User: The target is a peptidase C39 domain-containing protein from the DPANN group: MTLAYFEQEKEHTCGPASGRMILASFGVHRREHDIAKVLRTKKSGTNDDSFIKLAEKYQLQYLFMRNADLKKLKGLQKSGYKIIVSYWYTPDKTGHYAVLHKVGSKYVHLLDPWVGPNHKYSISYFRKLWDWSVCEKPDTNRRWFFAVKEA

The starting design is a 72-residue minibinder: QTIAEIILEILADMEGAPGDESFELIFGQLDLTPEEIAAIDRARPELLAAVARANRAGRTNRRVRVTRRPNR

In silico complex, binder last:
């Protein structure tokens, strides 16, 4: 079953939109606004650790870390996990969430709630964005992901 | 590959990682057997001890945090 795609409804709601796509992949259909309440999303965005609240509310298995690598993302996907990544979105100079579609041989493919359902970066460029190494003030959670699976 | 095996590989990567990277791994509500829980629980203090030894020796300045959250 393919992942459903949902465009974010507001400039700051990439987290809730990503969560919405993840829940829909498990047959749980919620509006972005309701998911934003669970995540405690503010105009400044969504906090990385707020996704624990989403996973606990919907009784999902979860694992998240920082300083990961692409091998970990591939291994988790092969084990049936759905994955949200946090990366530096250079055009708007902001941190951004998206759902991992796949790690291909040449590209990382994203369901990106801002850019579109078929957004991709070369592997080398994604590593820089995911590491926040092109950002003057990188986030503490470099190479961060949040992975979830049904119970 | 099981989720327990993935976690144990993550712990091993944290121990061998170059430089002074700061690592955090948090997980919960996983479907782990008692044997898998025991293996992870053994590996965590061993990792923390190895990092502390390397830091005290001046070879690294690495911070590591591994948390298994209780079931709800």
């Amino acid at each position: 079953m393919t992942l459903a795609y949902f465009e974010q409804e507001k400039e700051h709601t990439c987290g809730p939109a990503s969560g919405r796509m993840i829940l829909a992949s498990f047959g749980v259909h919620r509006r972005e606004h309701d998911i934003a309440k669970v995540l405690r999303t503010k105009k400044s965005g969504t906090n990385d650790d707020s996704f624990i609240k989403l996973a606990e509310k919907y009784q999902l298995q979860y694992l998240f870390m920082r300083n990961a690598d692409l091998k970990k993302l591939k291994g988790l996907q092969k084990s049936g996990y759905k994955i949200i990544v946090s990366y530096w979105y250079t055009p708007d100079k902001t941190g951004h969430y998206a759902v991992l579609h796949k790690v291909g041989s040449k590209y990382v493919h994203l369901l990106d709630p801002w850019v579109g359902p078929n957004h991709k970066y070369s592997i080398s460029y994604f590593r820089k964005l995911w590491d926040w190494s092109v950002c003057e003030k990188p986030d503490t959670n470099r190479r961060w992901f949040f992975a979830v699976k049904e119970a | 590959q099981t989720i327990a095996e993935i976690i144990l590989e993550i712990l091993a990567d944290m121990e061998g990682a170059p430089g002074d990277e700061s690592f955090e791994l948090i997980f919960g509500q996983l479907d782990l057997t008692p044997e898998e829980i025991a293996a992870i629980d053994r590996a965590r203090p061993e990792l923390l001890a190895a990092v502390a030894r390397a830091n005290r020796a001046g070879r690294t300045n690495r911070r590591v945090r591994v948390t298994r959250r209780p079931n709800r």

How does it sit?

Advisor: Structures and binding outcomes here are all predictions from modeled interfaces, not measurements. Binder residues 23 to 28 form a strand that pairs with the backbone of target Y62, F64 and R66. The binder's first helix lies against target L63, M65, K72, L76 and Y81.

User: Call the best design so far the template. What does mutating it from E to V at position 24 do?

Advisor: E24 meets target R66 through packing, a salt bridge and a backbone hydrogen bond. Predicted binding is stronger, and this mutant becomes the template. V24 gives up the salt bridge, keeps the other contacts and adds target F64. Valine's preference for strands and its nonpolar surface probably outweigh the lost charge pair.

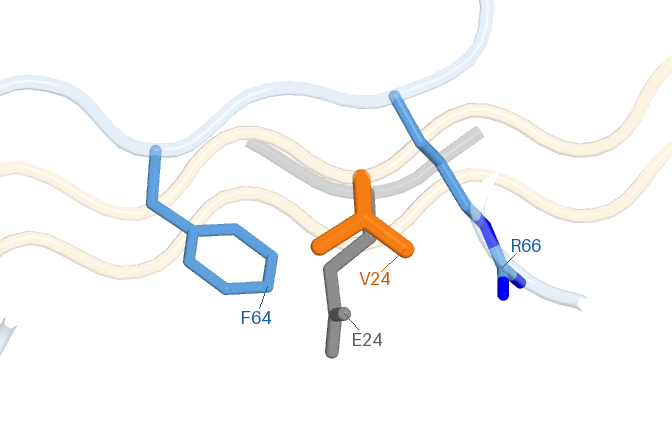
E to V at position 24, with the old side chain gray, the new one orange, and target F64 and R66 blue. In every panel, a dashed line is a polar contact in that particular model; the text follows the consensus of the predictions, so the two can differ.

User: Binder F23 rests on target N67. What about F to Y at position 23?

Advisor: Predicted binding is about the same, so the template stays. Y23 also rests on N67, and its hydroxyl seems to add little.

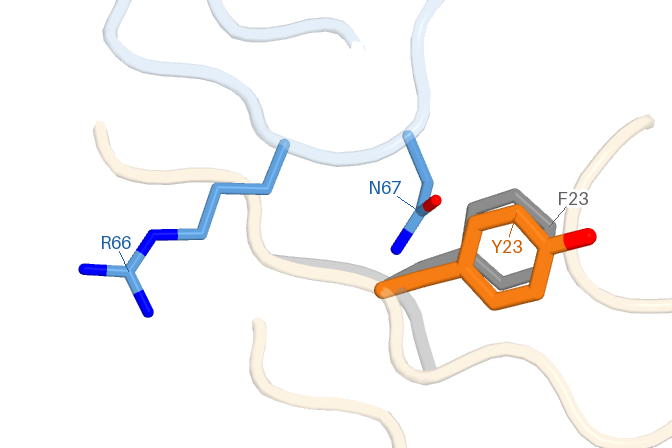
F to Y at position 23, beside target R66 and N67.

User: And Q to N at position 29?

Advisor: Q29, in a loop, lies against target E56 and Y62. The mutant is expected to be a weaker binder. N29 instead hydrogen-bonds to the backbone of target L60, and is perhaps too short to preserve the packing.

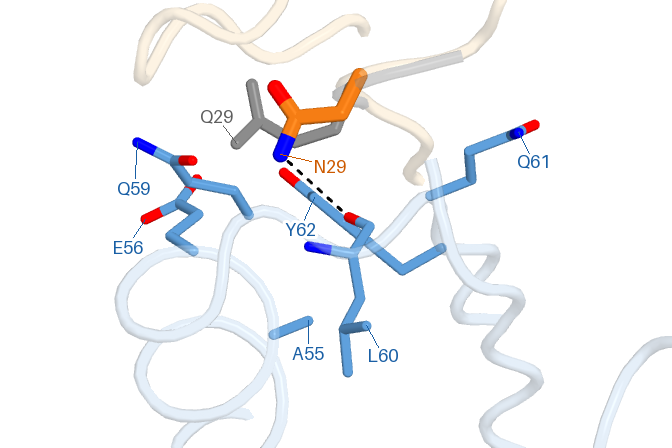
Q to N at position 29, near target E56, L60 and Y62.

User: Binder I26 touches target I52 and F64, and pairs with the latter's backbone. What happens with I to L at position 26?

Advisor: Predicted binding is much weaker, and no reliable bound arrangement emerges. Leucine branches farther from the backbone, which may suit both the strand and this surface less well.

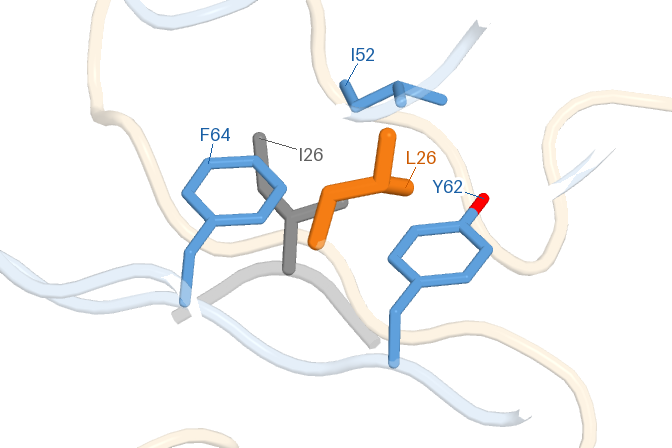
I to L at position 26, with target I52, Y62 and F64.

User: What about I to A at position 26, against those same residues?

Advisor: This mutant is expected to be a far weaker binder. A26 keeps its backbone bond and packing with target F64 but misses I52. Together, the two mutations suggest that both reach and shape matter here.

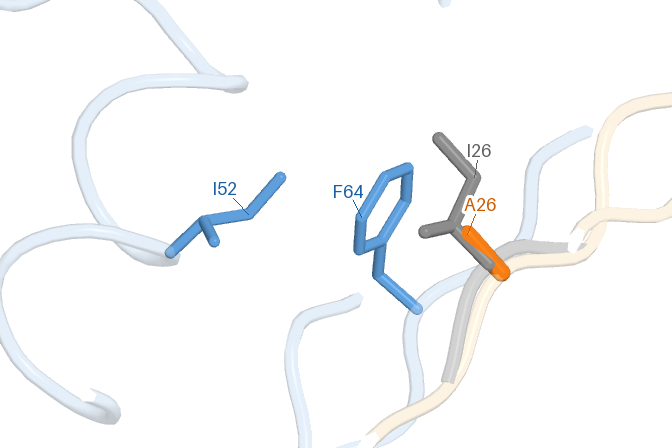
I to A at position 26, with target I52 and F64.

User: In the helix, binder I3 contacts target L63 and Y81. How does I to G at position 3 fare?

Advisor: Predicted binding is weaker. G3 makes no lasting contact with the target. Removing the side chain probably uncovers a hydrophobic patch, and glycine may also loosen the helix.

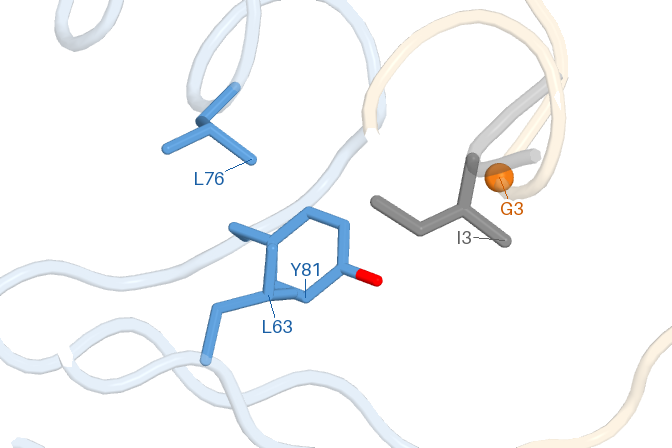
I to G at position 3, facing target L63, L76 and Y81.

User: And F to H at position 23, where the ring meets target N67?

Advisor: Predicted binding is much weaker. H23 still meets N67, so that contact doesn't explain the drop. Elsewhere, binder R69 loses its template contacts with target I52, E56 and Y62. Since tyrosine is tolerated, a larger, less polar ring than histidine's may be needed.

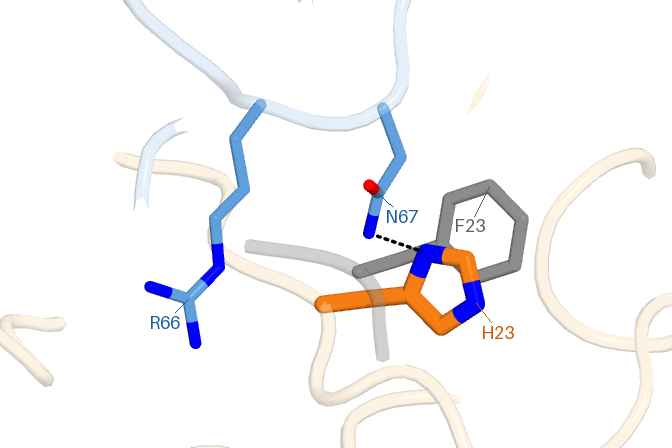
F to H at position 23, beside target R66 and N67.

User: Binder G28 pairs with the backbone of target Y62. What does G to I at position 28 do?

Advisor: The mutant is expected to be a much weaker binder, and it cannot be placed with confidence. There may be no room for a bulky side chain where the strands meet.

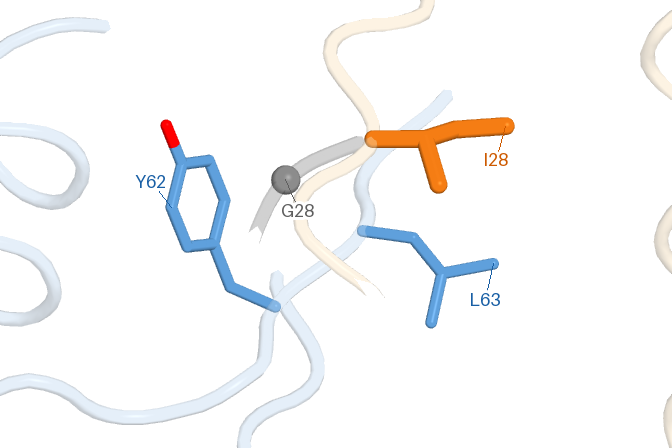
G to I at position 28, alongside target Y62 and L63.

User: Binder F27 sits against target L63. What about F to M at position 27?

Advisor: Predicted binding is far weaker, with no dependable pose. Methionine is hydrophobic, but its flexible chain probably cannot replace a broad, rigid ring.

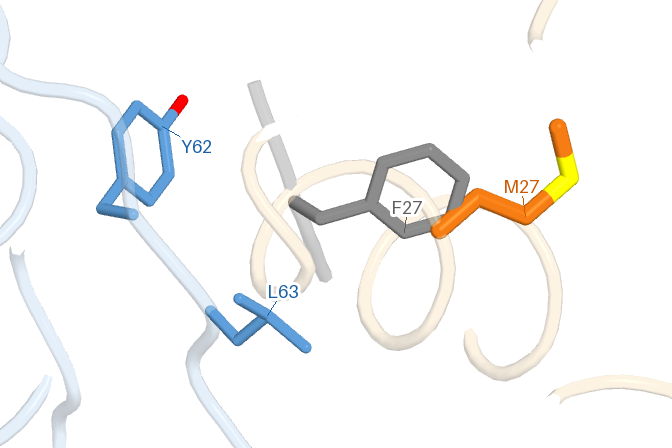
F to M at position 27, overlaid on the template's pose near target Y62 and L63.

User: And F to L at position 27, at that same contact?

Advisor: A much weaker binder is expected, again without a trustworthy placement. Branched hydrophobic bulk apparently isn't enough either.

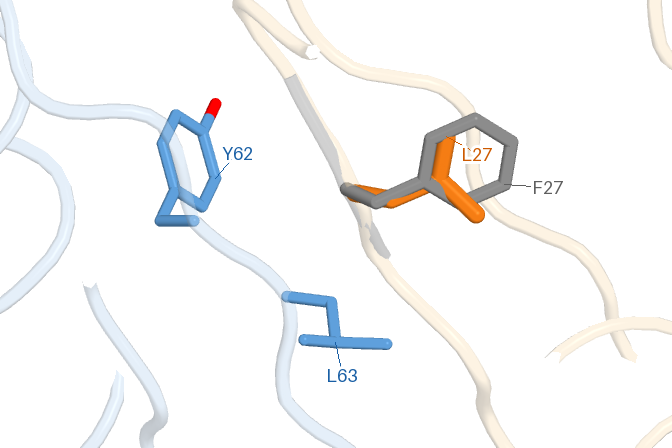
F to L at position 27, near target Y62 and L63.

User: How about replacing that ring through F to I at position 27?

Advisor: Predicted binding is much weaker. I27 does touch target L63, but binder R69 loses its hold on the target. All three replacements point to a need for phenylalanine's size or flat shape.

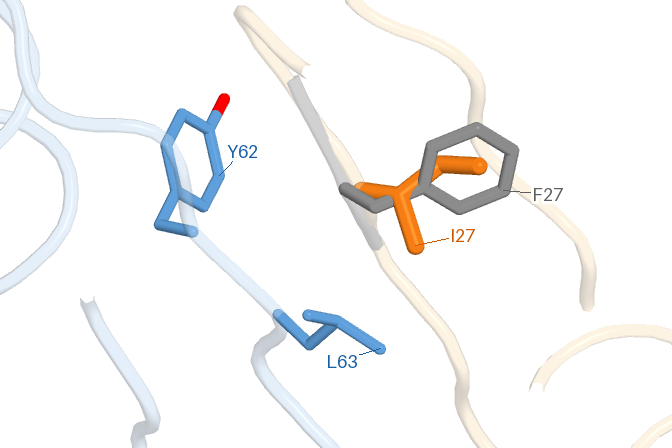
F to I at position 27, near target Y62 and L63.

User: What does I to W at position 3 do, where isoleucine meets target L63 and Y81?

Advisor: This is expected to be a far weaker binder. W3 lies on target Q61 instead, and the backbone bond between binder G28 and target Y62 disappears. The large ring probably fits the patch poorly and disturbs the strand pairing.

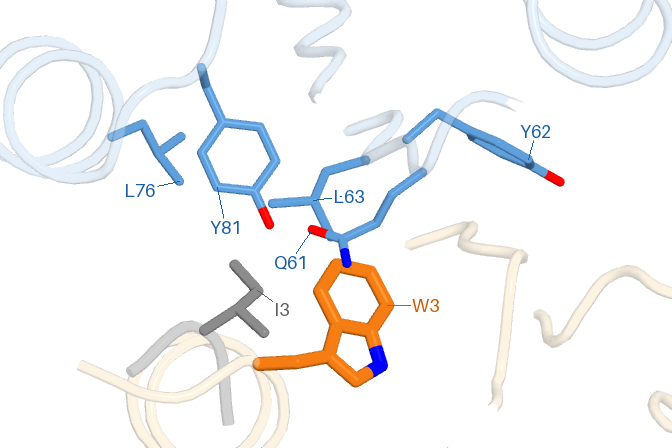
I to W at position 3, among target Q61, L63 and Y81.

User: Binder L30 leans on target Q61. What about L to V at position 30?

Advisor: Predicted binding is much weaker. V30 still touches Q61, but binder I3 loses target Y81, and binder R69 loses target I52 and E56. The shorter side chain may shift how the binder settles.

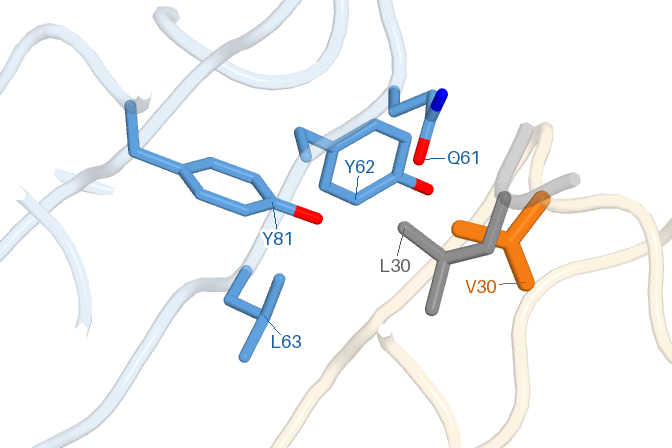
L to V at position 30, near target Q61, L63 and Y81.

User: And L to E at position 30, next to the same glutamine?

Advisor: The mutant is expected to be a much weaker binder, and its pose is uncertain. A charge may be costly where leucine provides nonpolar packing.

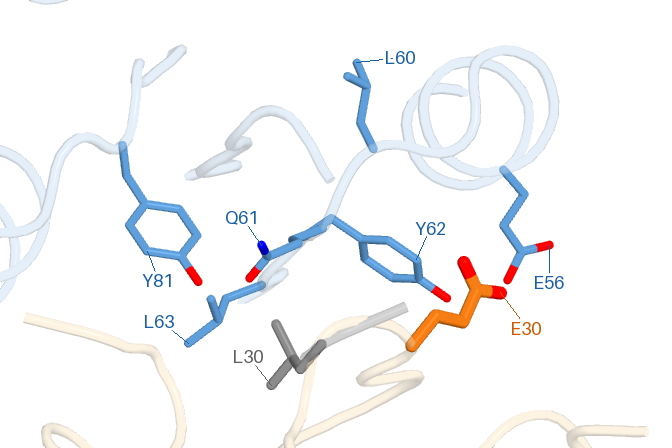
L to E at position 30, overlaid on the template's pose near target E56, Q61 and Y81.

User: Binder D13 forms a salt bridge with target K72. What follows from D to N at position 13?

Advisor: Predicted binding is far weaker, and no convincing complex emerges. Asparagine is similar in size but neutral, which suggests that the charge matters.

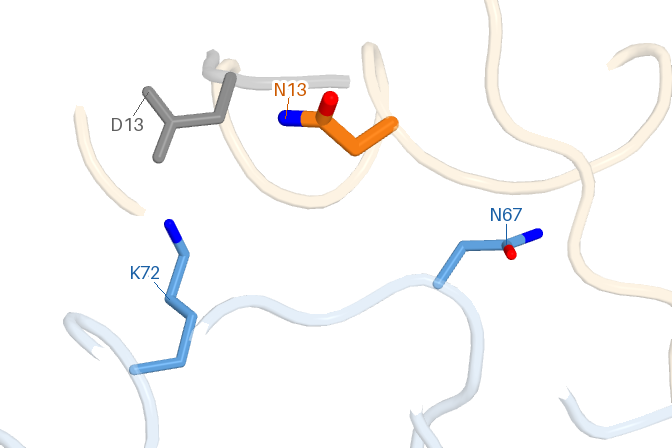
D to N at position 13, overlaid on the template's pose near target N67 and K72.

User: Binder M14 only grazes target M65. What about M to I at position 14?

Advisor: Predicted binding is stronger, making this mutant the template. I14 has no steady target contact, although binder L25 now packs against M65. The benefit may be indirect, through how the binder's helix supports its strand.

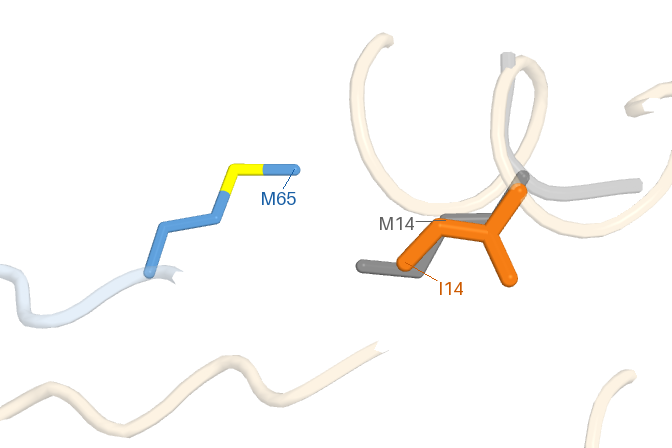
M to I at position 14, near target M65.

User: Which design is best overall?

Advisor: The one carrying E to V at position 24 and M to I at position 14, which is expected to be a much stronger binder than the start: QTIAEIILEILADIEGAPGDESFVLIFGQLDLTPEEIAAIDRARPELLAAVARANRAGRTNRRVRVTRRPNR

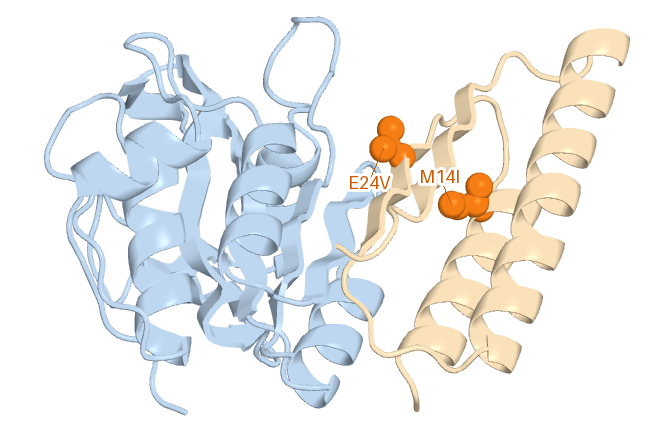
The final complex, with the target pale blue, the binder pale orange and the side chains changed from the start as orange spheres.

User: So what does this target want from a binder?

Advisor: The predictions favor a strand paired with target Y62, F64 and R66, carrying closely fitted side chains. On the binder, that means phenylalanine or tyrosine at 23, valine at 24 and isoleucine at 26 over target F64, phenylalanine at 27 against target L63, and glycine at 28. In the following loop, they favor glutamine at 29 and leucine at 30.

In the helix, they favor isoleucine at 3 for target L63 and Y81, aspartate at 13 for target K72, and isoleucine at 14, perhaps as internal support.

They disfavor neutralizing position 13, adding bulk at 3 or 28, putting histidine at 23 or glutamate at 30, and shortening 3, 26, 29 or 30. Hydrophobicity alone is a poor guide: even conservative swaps at 26 and 27 leave predicted binding much weaker.